The target is an archaeal alanine--tRNA ligase.

Target sequence: MHLRTSGGGSGGAVERDGVRYIILEGSGDLRNLQGMAAELTRDASQPTVAVLGSRDDGGKLLVSLTEDSLASERHEASEVLSAISGHIGGSGGGSPTIAQGGGSNPDGLDAALAAARTHLGLD

Starting minibinder: DLLDLVDALINIAGENLEDPANYLMLRMFRYLKKLIVEYEENDGDEEIKEKIIKEINASFSFIPDEYEEVQDLLKEILEEVKE

A model of the two together, with the target as the first chain:
């Protein structure tokens, strides 16, 4: 059973083998998602995988992994993004720890976030 | 050269780390620099070249509109790598 995350605060995380997973829909544009991701994944003592999406400025996705941590050892941000970006009719890329993309189908965001849970082994 | 260009990107991103966009740009540009160093150390290896091109193309969506110089520097790296 997975905890649902809702907007509002830092709650709704799933922790698994020392890594916190946060998969949620935020609001605003890609810059707002970047701000959320930076806050969620900055602390090396709390390894975190954040998958954030928005439909307020077209379909947007951002994947961030805490650098130099179990999160970045276990996962690769660009691979996670690749696995889910098709759901919003888009593409994207980035580095091993930070990746983002956009697409023409913001209505696919719920499916993209569900695919992220599957890709990360959370469901 | 390529190293001078990516060092300029890193310097620009690092000037305002309170801005989350700058922090994330810095993370991407450090990775880009790692790829450029490997590229030059391996005499322009085609696989590394492809990674650099991919990374640059992905980076444009991270760049706020007001960072026109960053966009220009990325385009310059892209042109030099593709030569």

Every structure and binding change described here is a computational prediction, not an experimental observation.

Is there any binding penalty from changing the binder's Tyr31 to Leu?

Result: Yes, a large predicted penalty. Tyr31, on the binder's second helix, rests against the target's loop residues Ser95 and Pro96. With Leu, the model finds no reliable way to dock the binder. Aromatic rings stack well against proline, and a shorter, branched side chain probably cannot cover the same surface.

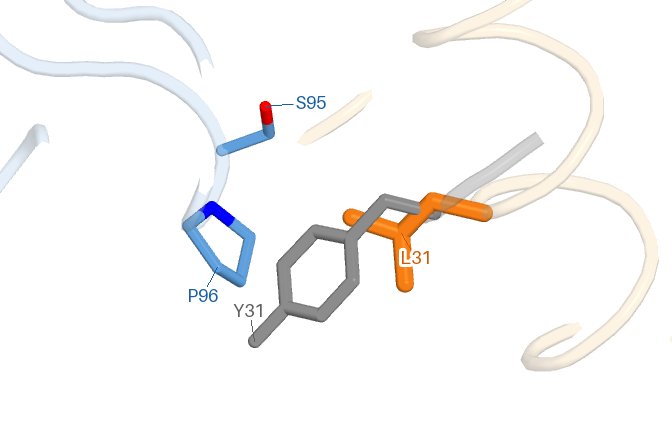
Tyr31 to Leu, with the old side chain in gray, the new one in orange and the target's Ser95 and Pro96 in blue. Only one of the repeated predictions is pictured each time, with dashes for its possible hydrogen bonds; only those that persist from model to model count as bonds in the text.

True or false: Tyr23 to Glu, Met28 to His and Tyr31 to Gln together make a weaker binder.

Result: True, it is predicted to be much weaker. The original residues, all on helix 2, cover the target's Ala38 and Arg42, Gly94 and Ile98, and Ser95 and Pro96, respectively. Making all three more polar plausibly removes too much hydrophobic contact, and the variant has no dependable placement.

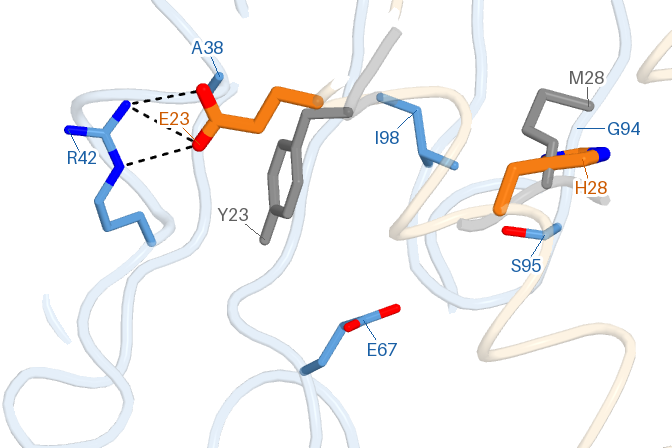
Tyr23 to Glu and Met28 to His, near the target's Ala38, Arg42, Gly94 and Ile98.

Does a variant with Tyr23 to Leu, Ser61 to Pro and Phe62 to Leu gain or lose affinity?

Result: It loses predicted affinity. The binder shifts, and Leu23 only grazes the target's Arg42. On helix 3, Pro61 gives up serine's hydrogen bonds to the target's Gln100 and meets its Lys60 and Gly102 instead. Leu62 gains a backbone hydrogen bond to the target's Gln34 but lets go of Ile98 and Ala99. Any of these changes could contribute.

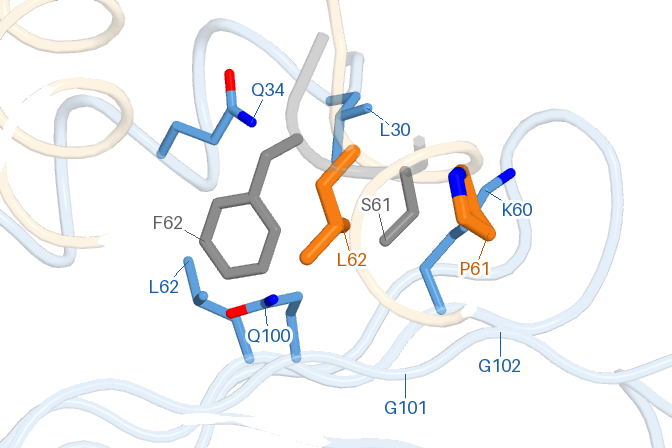
Phe62 to Leu and Ser61 to Pro, with the old binder laid onto the new pose, near the target's Gln34, Lys60, Gln100 and Gly102.

True or false: with Leu24 to Ile, Arg27 to Gln and Met28 to Arg, the binder no longer binds as well as the current lead, still the starting design.

Result: True, modelled binding is far weaker, with no trustworthy docking. In the lead, Leu24 and Met28 flank the target's Ile98, while Arg27 hydrogen-bonds to its Ser64, Leu65 and Thr97 and forms a salt bridge with Glu67. Gln cannot supply that charge, and Arg28 puts a charge beside a hydrophobic side chain, though the effects cannot be separated.

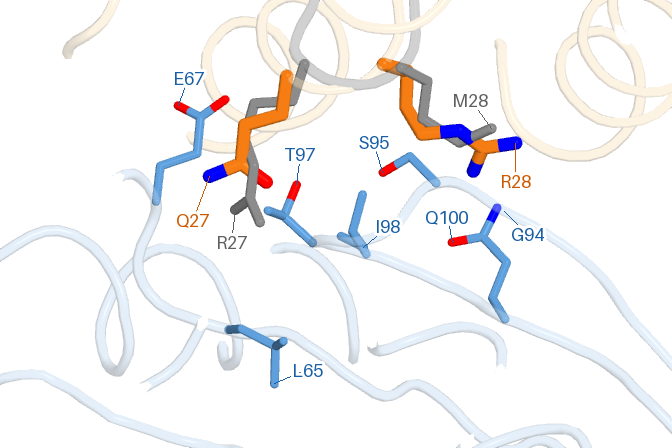
Arg27 to Gln and Met28 to Arg, near the target's Leu65, Glu67, Thr97 and Ile98.

Does Glu55 to Arg affect how the binder holds the target?

Result: It seems to: predicted binding weakens. Glu55, on helix 3, lies against the target's Ser95. Arg trades that for a salt bridge to the target's Glu76 and a hydrogen bond to the Gly94 backbone. These attractive contacts do not explain the loss; perhaps ordering a long, charged side chain costs more than it returns.

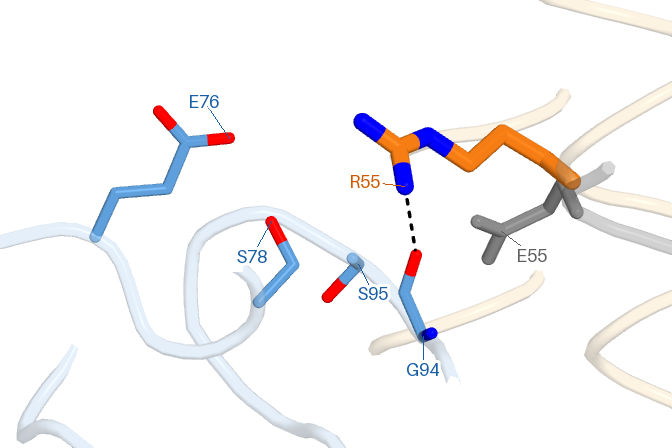
Glu55 to Arg, near the target's Glu76, Gly94 and Ser95.

Do Glu55 to Gln, Glu66 to Asp and Asp72 to Lys do anything to binding at all?

Result: Yes, they strengthen it in the model, and this variant becomes the current lead. Gln55 keeps the contact with the target's Ser95. Binder positions 66, in a loop, and 72, on helix 4, make no lasting target contact before or after. Shedding negative charge may suit this acidic target, but no single edit can claim the gain.

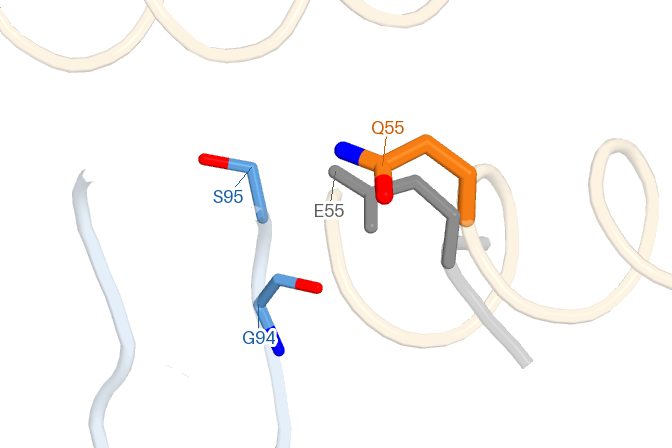
Glu55 to Gln, beside the target's Gly94 and Ser95.

Do Tyr23 to Phe, Met28 to Asn and Gln55 to Val carry a binding penalty?

Result: Yes, the computed penalty is large. Phe23 still covers the target's Ala38 and Arg42. Asn28 swaps methionine's contacts with the target's Gly94 and Ile98 for hydrogen bonds to Ser95, while Val55 merely brushes Gly94. The new polar bonds, including one from the binder's Arg27 to the target's Thr41, apparently cannot offset the lost packing.

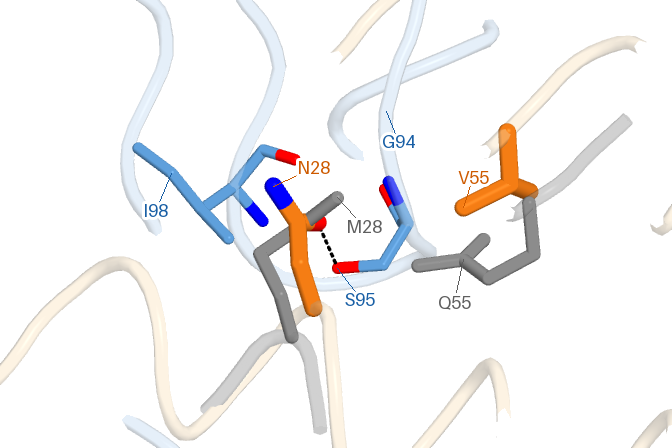
Met28 to Asn and Gln55 to Val, near the target's Gly94, Ser95 and Ile98.

True or false: Tyr23 to Phe, Arg27 to Lys and Ser61 to Asp weaken the binder.

Result: False; predicted binding barely shifts, and the lead stays. Phe23 keeps tyrosine's contacts. Lys27 still hydrogen-bonds to the target's Leu65 backbone but loses the bonds to Ser64 and Thr97 and the Glu67 salt bridge. Asp61 holds the target's Gln100 through its backbone alone. Either these lost bonds matter little, or gains and losses cancel.

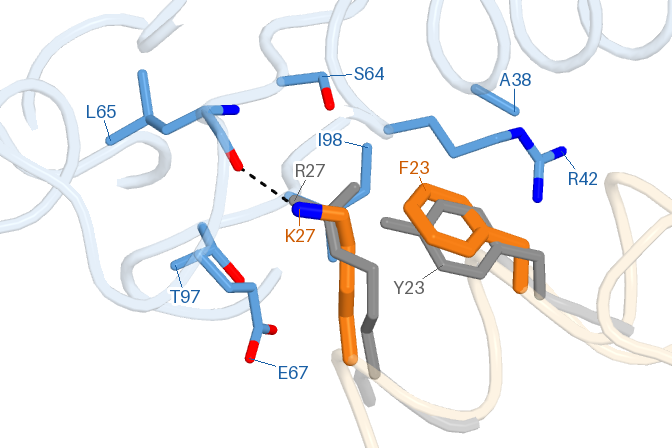
Arg27 to Lys and Tyr23 to Phe, near the target's Ala38, Arg42, Leu65 and Glu67.

Is affinity gained or lost with Ala21 to Val, Met28 to Lys and Pro64 to Tyr?

Result: A great deal is lost, by prediction. Val21 and the loop residue Tyr64 both engage the target's Arg31, and Lys28 leaves Gly94 while bonding to Gln100. Meanwhile, the binder's Phe62 slips off the target's Ile98 and Ala99, and Ser61 loses its backbone bond to Gln100. The new contacts seem to come at the expense of more valuable ones.

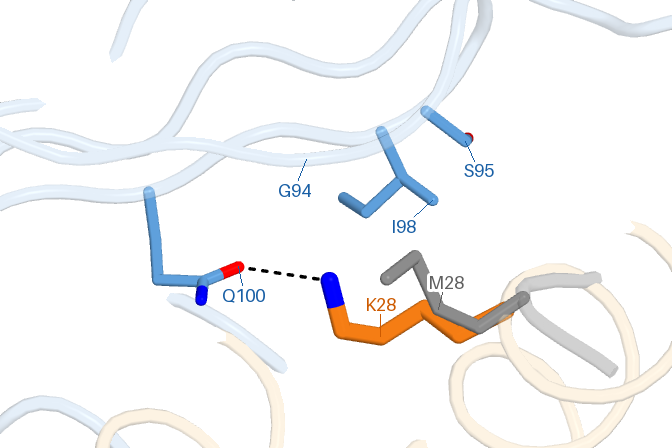
Met28 to Lys, near the target's Gly94, Ile98 and Gln100.

True or false: after Pro20 to Lys, Arg30 to Ile and Tyr31 to Asn, the binder falls short of the current lead.

Result: True, it is expected to bind far less well, and its position becomes uncertain. In the lead, Pro20 sits against the target's Gly35, and Arg30 only skims Glu67. Losing the Tyr31 ring could be enough to explain this, given the earlier Leu variant, though the other edits may add to it.

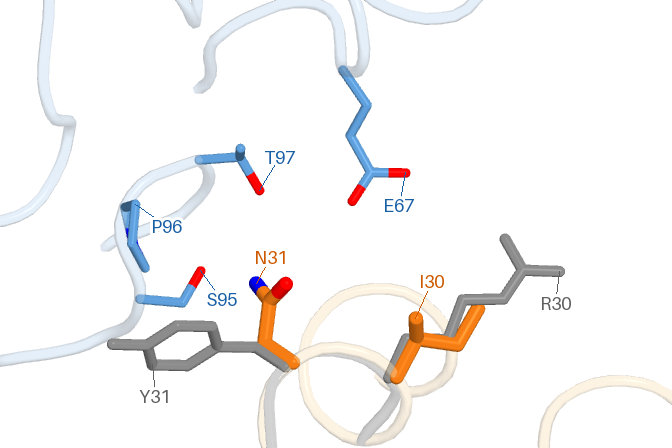
Arg30 to Ile and Tyr31 to Asn, laid onto the earlier design's pose, near the target's Glu67, Ser95 and Pro96.

Does Met28 to Asn, on its own, affect binding?

Result: It seems to: modelled binding weakens. Methionine fills the space against the target's Gly94 and Ile98, whereas Asn makes only faint contact with them and Ser95. Glycine leaves its backbone exposed, and a long, flexible, nonpolar side chain seems well suited to lying across it and the neighboring isoleucine.

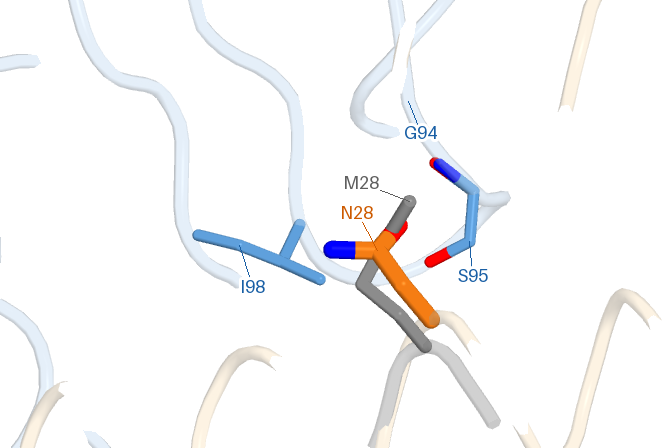
Met28 to Asn, near the target's Gly94, Ser95 and Ile98.

Do Tyr23 to Phe, Arg27 to Lys and Arg30 to Lys make any difference?

Result: Yes, predicted binding strengthens, and all three edits are carried forward. Phe23 preserves the contacts with the target's Ala38 and Arg42. Lys27 touches the target's Ile98, bonds to the Leu65 backbone and this time keeps the Glu67 salt bridge. Lys30 makes no regular contact. The earlier, neutral variant with Phe23 and Lys27 had Asp61 and Arg30, so keeping Ser61, adding Lys30 or both may make the difference.

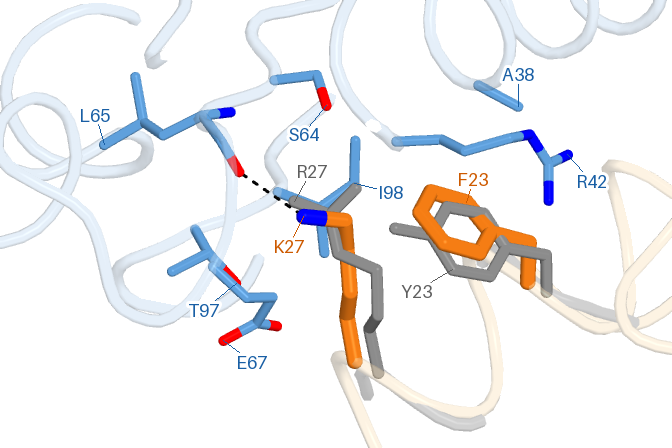
Arg27 to Lys and Tyr23 to Phe, near the target's Ala38, Arg42, Leu65, Glu67 and Ile98.

Is there a binding penalty for Leu24 to Arg?

Result: Yes, a severe one in the prediction. Leu24 nestles against the target's Gln34 and Ile98, in the middle of the interface. With Arg there, no convincing complex emerges, probably because this site can neither fit the longer side chain nor satisfy its charge.

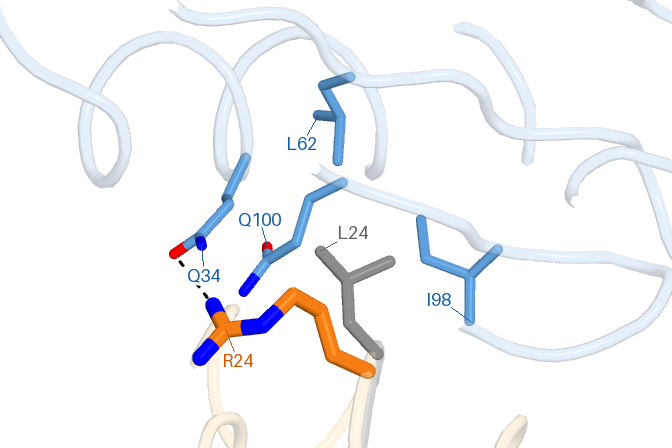
Leu24 to Arg, near the target's Gln34, Leu62, Ile98 and Gln100.

True or false: Phe23 to Asp, Leu24 to Val and Ser61 to Gln give a weaker binder.

Result: True, computed binding is much weaker. Val24 still reaches the target's Gln34 and Ile98, but Asp23 hardly meets Ala38 and forms no salt bridge with Arg42. Gln61 loses the hydrogen bonds to the target's Gln100. The binder's Leu17 also loses its backbone bond to Arg42, and Lys27 its salt bridge, suggesting a broadly loosened interface.

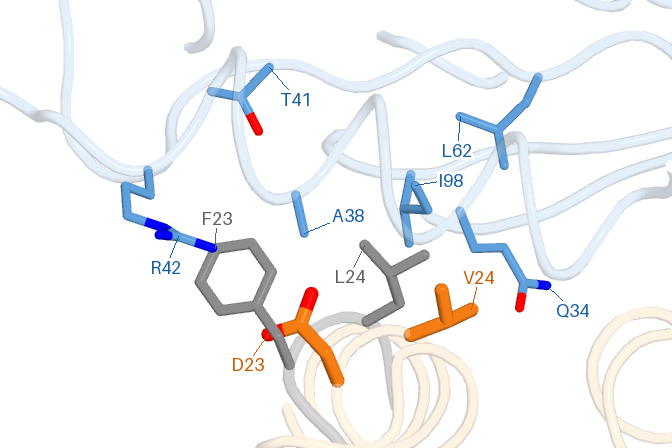
Leu24 to Val and Phe23 to Asp, near the target's Gln34, Ala38, Arg42 and Ile98.

Does the variant with Leu17 to Ile, Met28 to His and Pro64 to Gly gain or lose affinity?

Result: It loses heavily in the model. Ile17, in a loop, keeps the backbone bond to the target's Arg42, and Gly64 gives up only a light touch on Arg31. His28 scarcely reaches the target's Ile98, and the binder's Lys27 salt bridge and one Ser61 hydrogen bond disappear. Losing Met28 is a likely contributor, though glycine could also loosen its loop.

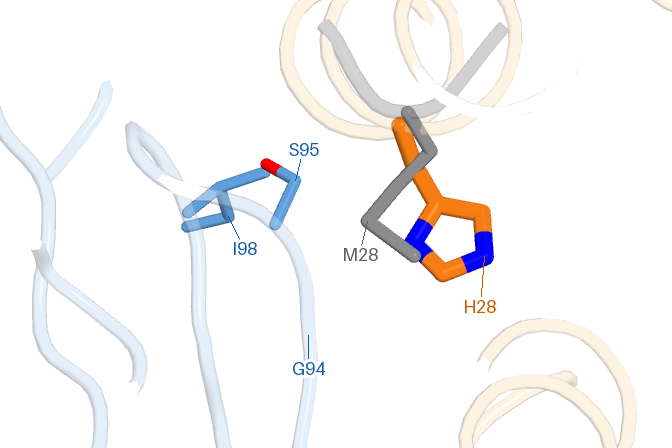
Met28 to His, near the target's Gly94, Ser95 and Ile98.

True or false: with Phe23 to Pro, Met28 to Gln and Tyr31 to Leu, the binder no longer matches the current lead.

Result: True, predicted binding is far poorer, and the model cannot settle on a placement. Both aromatic rings on helix 2's binding face are gone, along with the methionine against the target's Gly94 and Ile98. Proline may also distort the helix.

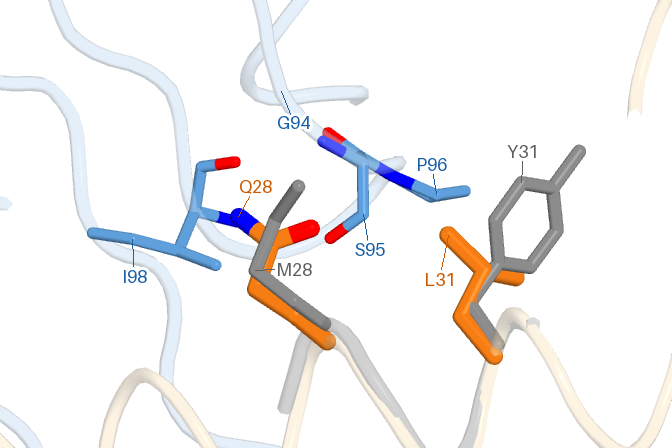
Met28 to Gln and Tyr31 to Leu, laid onto the earlier design's pose, near the target's Gly94, Ser95, Pro96 and Ile98.

Does Gln55 to Ala change how the binder binds?

Result: It seems to: predicted binding improves, making this the current lead. By now Gln55 only brushes the target's Gly94 and Ser95, and Ala makes no lasting contact, so contacts do not explain the gain. Alanine may help by stabilizing helix 3 or by leaving the target's loop uncrowded.

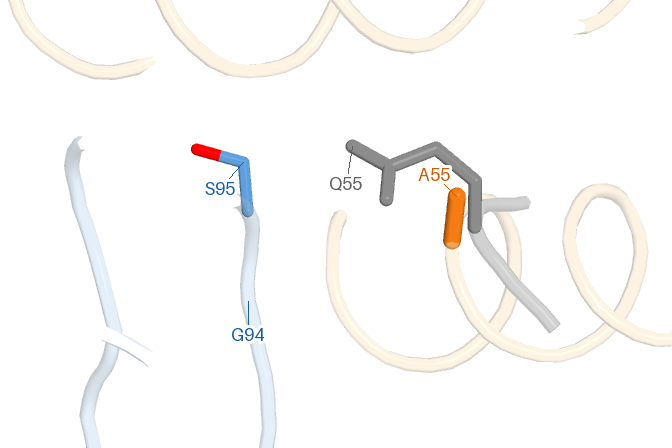
Gln55 to Ala, beside the target's Gly94 and Ser95.

Do Leu17 to Ser, Leu26 to Ala and Phe62 to Met do anything to binding?

Result: Yes, they are predicted to weaken it. Ser17 keeps the backbone bond to the target's Arg42, and binder position 26 stays off the interface. Met62 still touches the target's Ile98 and Gln100 but loses Ala99 and a backbone bond to Arg31, while the binder's Ser61 drops a bond to Gln100. The flat ring may fit this strand better, though removing two leucines could also unsettle the fold.

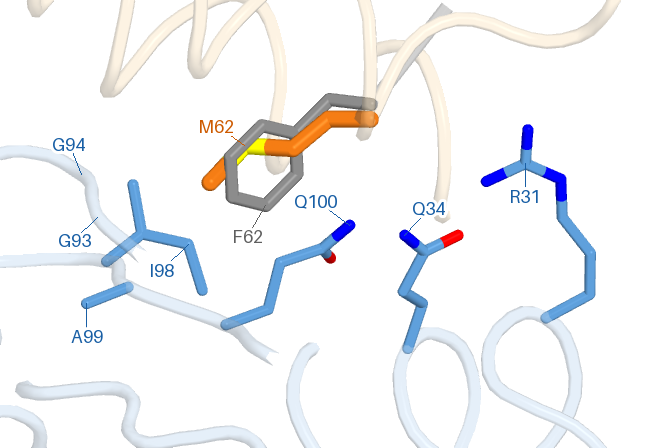
Phe62 to Met, near the target's Arg31, Ile98, Ala99 and Gln100.

The best design overall is the Ala55 lead, with a confidently modelled interface and far better predicted binding than the start. It carries Tyr23 to Phe, Arg27 to Lys, Arg30 to Lys, Glu55 to Ala, Glu66 to Asp and Asp72 to Lys.

Final sequence: DLLDLVDALINIAGENLEDPANFLMLKMFKYLKKLIVEYEENDGDEEIKEKIIKAINASFSFIPDDYEEVQKLLKEILEEVKE

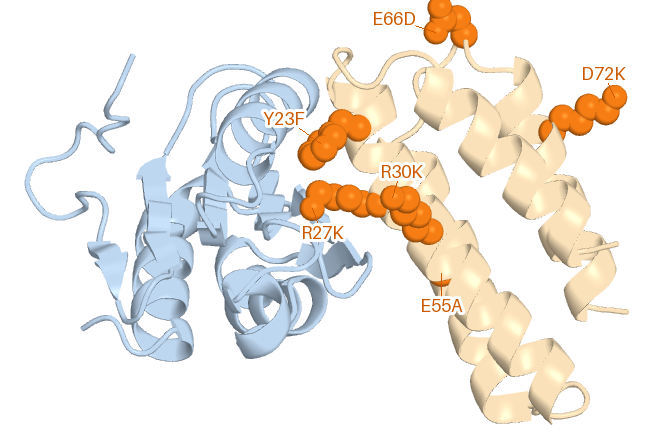
The final complex, with the target in pale blue, the binder in pale orange and side chains that differ from the start as orange spheres.

For this target, the predictions favor a hydrophobic patch around its Ile98, supplied by the binder's Leu24, Met28 and Phe62, with an aromatic Tyr31 against the target's Ser95 and Pro96. Single edits support the choices at 24, 28 and 31. Combined edits suggest keeping Phe62, a ring at 23 over the target's Ala38 and Arg42, a positive side chain at 27 for its Glu67, and Ser61 for hydrogen bonds to its Gln100. At binder position 55, small alanine is preferred.

The predictions disfavor charged or polar replacements at 24 and 28, losing the rings at 23, 31 and 62, and arginine at 55. An extra hydrogen bond or salt bridge is no reason to give up close nonpolar packing.